# Mutating a nanobody against a ribonuclease P protein

The starting design was a 120-residue nanobody directed at the protein component of ribonuclease P from an unclassified Spirochaetota bacterium.

Target sequence: MKRVYSLKGKKSYSKVFVKGRKKKGKGVVVFVLKDNTIEETDNQGNIKKIKVGISISKKIGKANKRNLLKRRVRSICHELLNDMNDGLSVIVKPYPESLYMSYSELKSDIEGLFRYTGVINEKS

Starting nanobody: QVKLQQSGGGLVQPGGSLRLSCAASESVISDSTSGWYRQAPGNQRELVATIYFVGRINYADSVKGRFTISRDNAKNTVYLQMNNLEPGDTAVYYCNLRGFGFRGKDVNYWGQGTQVTVSS

Structure prediction before any mutation:
Amino acid sequence: MKRVYSLKGKKSYSKVFVKGRKKKGKGVVVFVLKDNTIEETDNQGNIKKIKVGISISKKIGKANKRNLLKRRVRSICHELLNDMNDGLSVIVKPYPESLYMSYSELKSDIEGLFRYTGVINEKS
Amino acid sequence: QVKLQQSGGGLVQPGGSLRLSCAASESVISDSTSGWYRQAPGNQRELVATIYFVGRINYADSVKGRFTISRDNAKNTVYLQMNNLEPGDTAVYYCNLRGFGFRGKDVNYWGQGTQVTVSS
């Protein structure tokens, strides 16, 4: 996932956690905040007004497990990025249950939450 | 508990128009994702249109340019304006209201259904 679409900074994460709406899945919780002030341009000059953050608690496990999980979640979000709607700040926060899920199970869980919350459109 | 009361619908000739309404019993439309779905006999229910809680609107490809979803928060009502109706639009139309994570609850309510028939 390109760095320009990553949610950065403690203040931005706190805003999404406090003011956003959350939906729990099987292995992650997704926080969604409407934010019309996001203005970012990718390397091709296209403007996609979305920020995506990943929050992994130290309680979830050891550093190597947390790093692997973060890489998996980042990869999944990258795969879905082109389908995401504009004007949103989104945090994906895994539970410990996500450590026992395959990549495809984790992607299905995240994608389902994104469709339910409007991060990506519901299939017609 | 929220009740969704649907109205509108009926029999119309091809090329005609109908407006469906879906009134919520409580003031929840502005905080929720609202949608219209339809189901013809023997078929699976399919998405027609959605207004997500963030305000973004999505339409099924088959109805783009002909149908318009809207909401009136003061009346707690979601509408579906259906123009240039075709026989393939014949179905029972259901409104849906779903919310998540705002008041510590997830909710999912359905209206009773409204028949739309487009006679050839």

Residues are numbered sequentially along each chain, without an antibody numbering scheme. All structures and binding changes were computed, and none was measured in the laboratory.

The nanobody lay across the target's strands and a neighboring helix. Its CDR1 residue D31 formed a salt bridge with target R21. In CDR2, Y52 lay against target G118 and N121 and hydrogen-bonded to the E122 backbone, while F53 rested on R21 and V32. In CDR3, R98 packed against target Y116 and paired with E122, and D106 paired with K23. Each candidate was compared with the current lead, initially this design.

## F to M at position 100

According to the prediction, the variant with F to M at position 100 bound the target worse than the current lead. In CDR3, F100 had contacted target R21, K22, K23, Y116 and T117. Methionine yielded no reliable pose, suggesting that this arrangement relied on the broad, rigid ring.

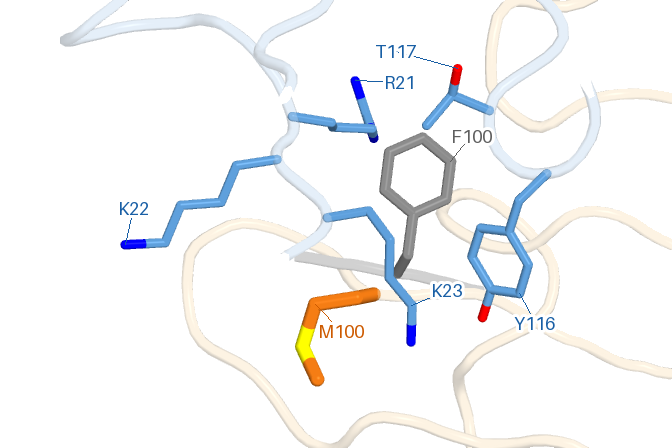
F to M at position 100 beside target R21, K23 and Y116, with the old side chain gray, the new one orange and target residues blue. Dashes in these pictures mark polar contacts in a single prediction; the text goes by what most predictions agree on, which may be fewer bonds.

## S to G at position 30, V to I at 54, R to L at 56 and F to S at 102

Taken together, these mutations appeared to favor binding in the model, and the candidate became the current lead. The pose shifted. Binder V54 had contacted target K34 and L88, whereas I54 sat against V32, T117 and G118. L56 gave up arginine's hydrogen bond to target N85. G30 grazed target R21, and S102 lost phenylalanine's faint contact with it.

Binder D31 and T33 gained hydrogen bonds to target Y116, while the D31 backbone bond to R21 and the framework Y37 contacts with E122 disappeared. No single mutation could be credited.

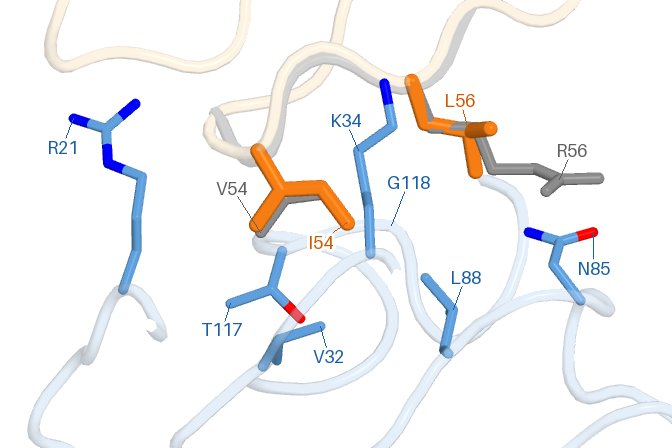
V to I at position 54 and R to L at 56, with the old binder laid onto the new pose, near target V32, K34, N85 and T117.

## D to E at position 106

Here D to E at position 106 was examined, and predicted binding was essentially unaffected. In the shifted pose, neither acid made steady contact with the target, so the extra methylene apparently had nothing to reach. The mutation was not kept.

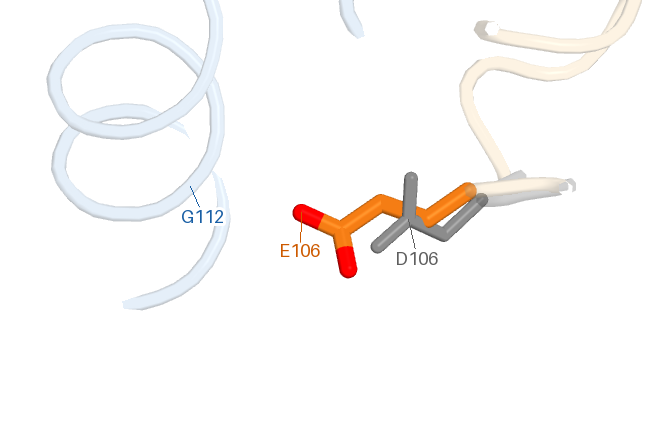
D to E at position 106 near target G112.

## F to M at position 100 in the shifted pose

By the prediction, methionine at position 100 now bound about as well as the current lead, which was retained. F100 had made a backbone hydrogen bond to target K23 and packed against K23, G112, L113 and Y116. M100 only brushed K23, a loss of contact that the outcome did not reflect.

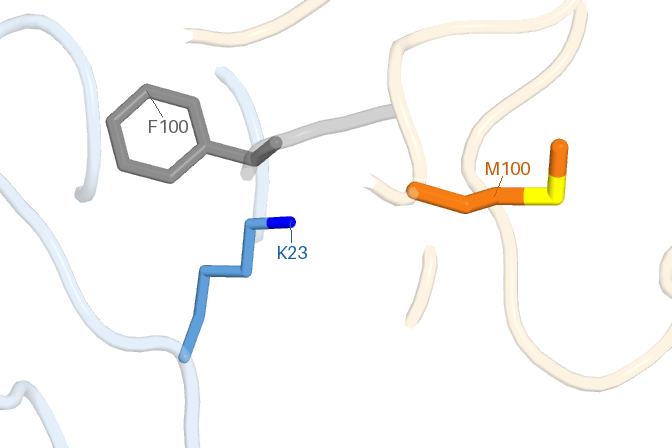
F to M at position 100 near target K23, with the old binder laid onto the new pose.

## S to V at position 32

On its own, S to V at position 32 appeared to disfavor predicted binding. This CDR1 serine had only skimmed target Y116, yet valine left no dependable pose. A branched, nonpolar side chain may have disturbed the loop between D31 and T33, both of which bonded to Y116.

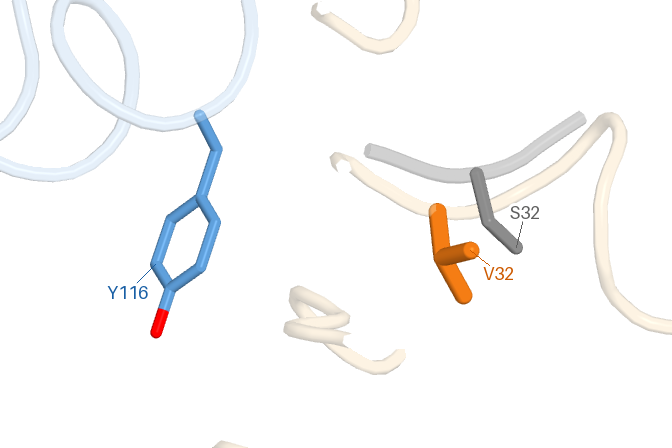
S to V at position 32 near target Y116.

## L to Q at position 56

When L to Q at position 56 was examined, predicted binding was diminished. Leucine had lightly touched target K34, N85 and G118, and the glutamine variant could not be placed with confidence. Polarity alone was an unlikely cause, since arginine had occupied this position in the starting pose.

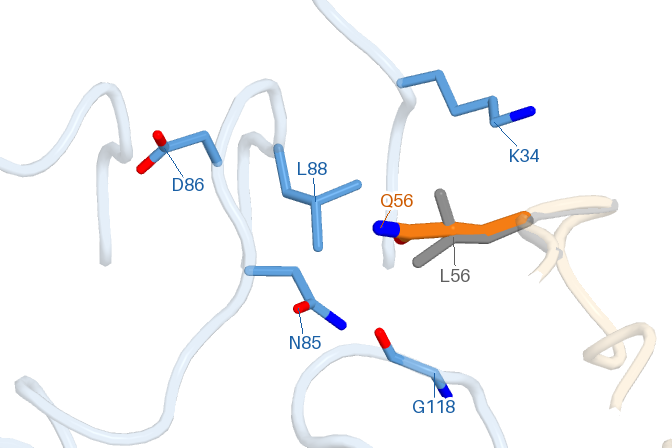
L to Q at position 56 near target K34, N85 and L88.

## F to V at position 100

The variant with F to V at position 100 was predicted to bind much like the current lead and was set aside. Valine merely grazed target K23 and Y116, and binder Y52 lost its packing on N121. As with methionine, the ring seemed dispensable in this background.

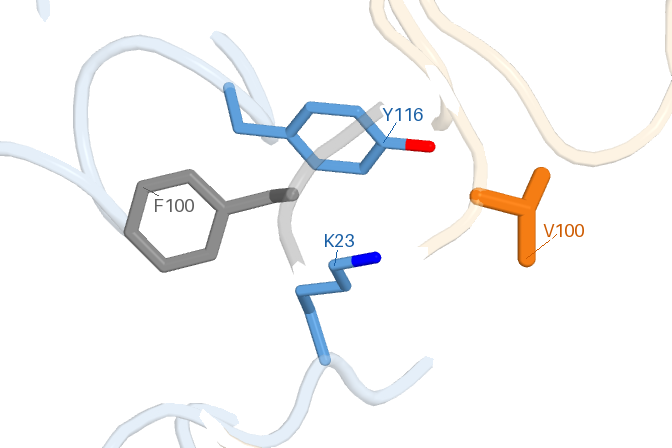
F to V at position 100 near target K23 and Y116, with the old binder laid onto the new pose.

## G to D at position 55

In isolation, G to D at position 55 appeared neutral for computed binding and was not adopted. Both CDR2 residues made only glancing contact with target K34. An acid beside a lysine might have formed a salt bridge, but none appeared.

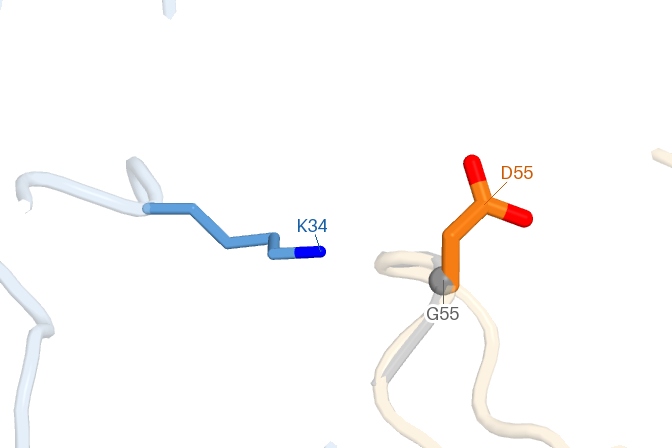
G to D at position 55 near target K34.

## Y to N at position 52

With Y to N at position 52, predicted binding was greatly diminished. Tyrosine had packed along target T117, G118, N121 and E122 and hydrogen-bonded to the E122 backbone. Asparagine gave no credible pose, probably because it lacked both the ring's surface and the hydroxyl's reach.

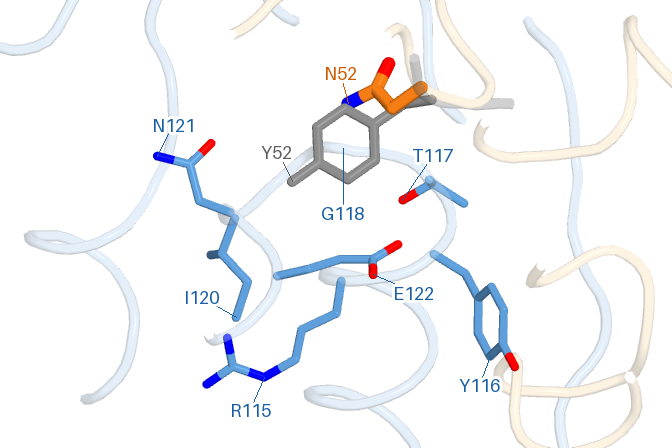
Y to N at position 52 near target T117, G118, N121 and E122.

## G to L at position 99

According to the prediction, the variant with G to L at position 99 bound better, and it became the current lead. Leucine, like glycine, scarcely touched target Y116, so the benefit seemed indirect. Binder F53 gained packing on target K23, I54 a backbone hydrogen bond with T117, and F100 one to Y116. Replacing flexible glycine may have steadied CDR3.

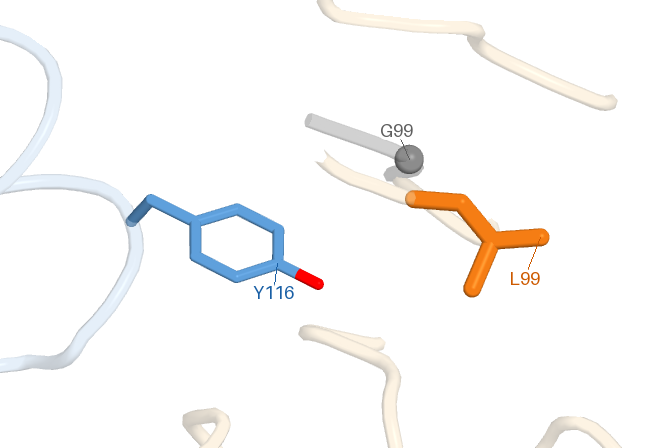
G to L at position 99 near target Y116.

## G to E at position 30, L to S at 99, S to Q at 102 and R to E at 103

As a group, these mutations appeared to disfavor binding in the model. E30 lost glycine's backbone hydrogen bond to target R21, Q102 lost light contact with K24 and G25, and E103 grazed only K26, where arginine had also reached G25. S99 still skimmed Y116, but the binder's I54 and F100 bonds that had arrived with leucine vanished. This fitted a supporting role for L99, although the causes could not be separated.

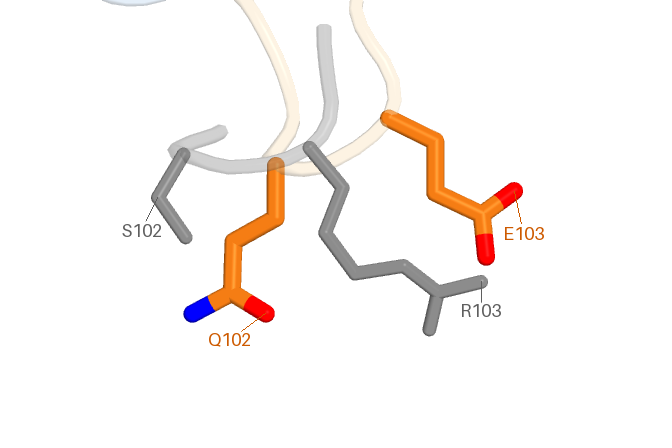
R to E at position 103 and S to Q at 102, with no target residue close enough to be drawn.

## Y to K at position 52

When Y to K at position 52 was examined, predicted binding fell sharply. No reliable pose remained in place of tyrosine's contacts along target T117 to E122. Lysine offered length and a charge complementary to E122 but, like asparagine, no ring, which pointed to a need for aromatic packing.

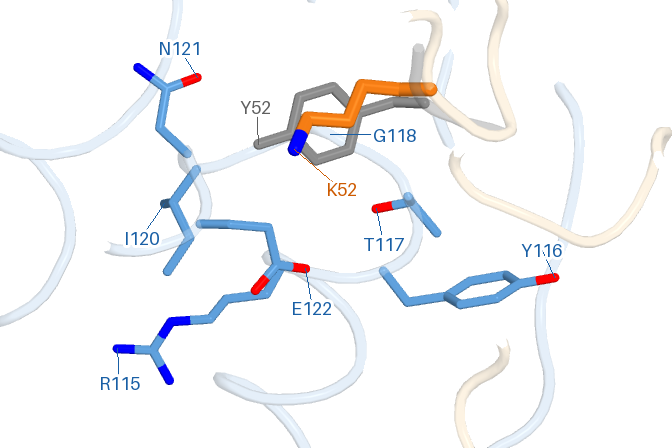
Y to K at position 52 near target T117, G118, N121 and E122.

## F to M at position 100 alongside L99

This time the methionine variant was predicted to bind far better, and it became the current lead. M100 preserved phenylalanine's packing on target K23, L113 and Y116 and its backbone hydrogen bond to Y116, and added a backbone bond to K23. With L99 next door, the flexible side chain may have let the backbone reach both strand and helix. The same mutation had thus been harmful, neutral and beneficial in different computed backgrounds.

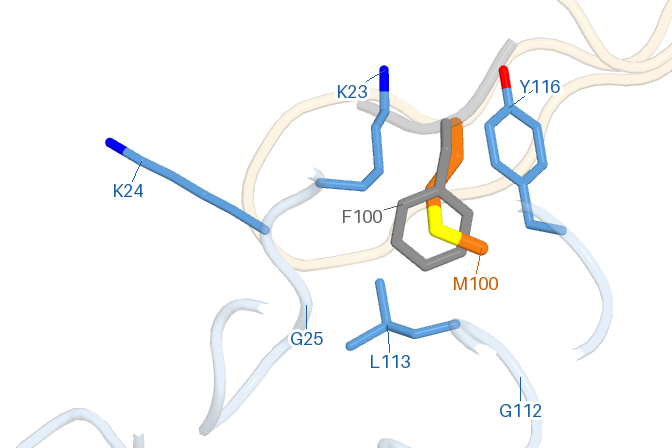
F to M at position 100 near target K23, L113 and Y116.

## G to K at position 30

Taken alone, G to K at position 30 appeared neutral for predicted binding and was not kept. Both residues hydrogen-bonded to target R21 through the backbone, which needed no particular side chain. Binder R103 gained a backbone bond with target K26, without evident benefit.

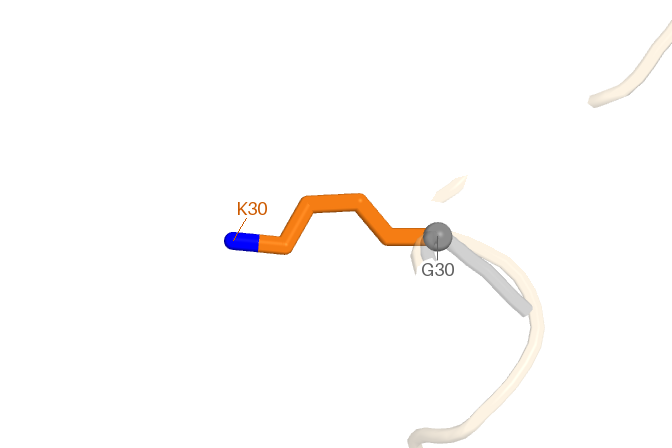
G to K at position 30, with no target residue close enough to be drawn.

## D to E at position 106 alongside L99 and M100

When D to E at position 106 was examined again, predicted binding was enhanced, and the candidate became the current lead. Aspartate had only grazed target Y116, whereas the longer glutamate packed against it. The bond between binder R103 and target K26 also appeared, but it had brought no gain with K30, making the packing the likelier explanation.

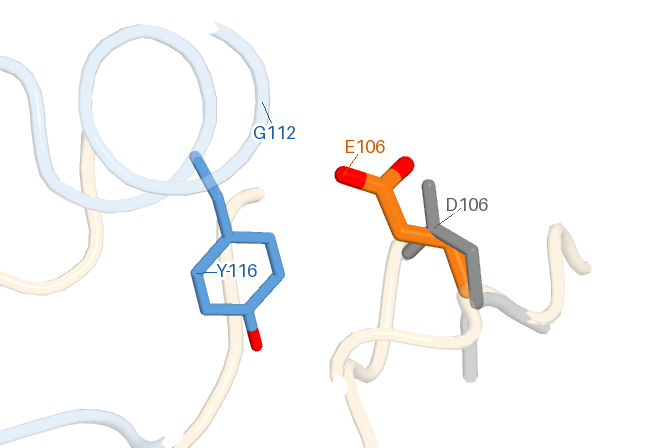
D to E at position 106 near target G112 and Y116.

## R to L at position 98

The variant with R to L at position 98 was predicted to bind worse than the current lead. Leucine still packed on target Y116 but lost the backbone hydrogen bond to it and the salt bridge with E122. Binder N58, R103 and E106 also lost contacts, suggesting that arginine helped hold the wider interface together.

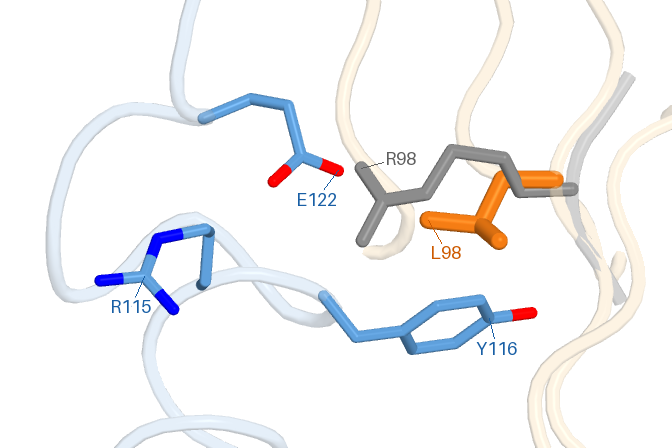
R to L at position 98 near target Y116 and E122.

## The resulting design

The best design carried G30, I54, L56, L99, M100, S102 and E106. Its modelled interface was confident, and it was predicted to bind far better than the start.

Final nanobody: QVKLQQSGGGLVQPGGSLRLSCAASESVIGDSTSGWYRQAPGNQRELVATIYFIGLINYADSVKGRFTISRDNAKNTVYLQMNNLEPGDTAVYYCNLRLMGSRGKEVNYWGQGTQVTVSS

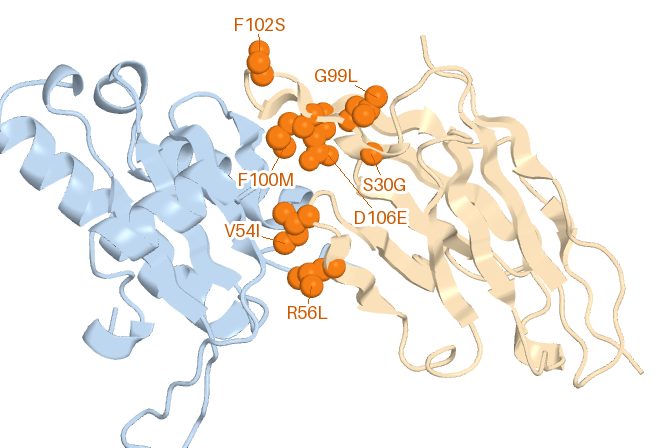
The whole final complex, with the target pale blue, the binder pale orange and side chains that differ from the start as orange spheres.

## What the target wants from a binder

The predictions favored surrounding target Y116 with binder D31, T33, R98, M100 and E106. They favored tyrosine at position 52 along the stretch from T117 to E122, and arginine at 98 to pair with E122. Binder F53 and I54 supplied nonpolar packing, while D31 and R103 paired with target R21 and E97, although none of these was tested alone.

In CDR3, the models preferred leucine at 99, then methionine at 100 and glutamate at 106, the latter two helping only after the loop had changed. They disfavored asparagine or lysine at 52, valine at 32, glutamine at 56 and leucine at 98. Adding charge at 30 or 55 brought no predicted gain.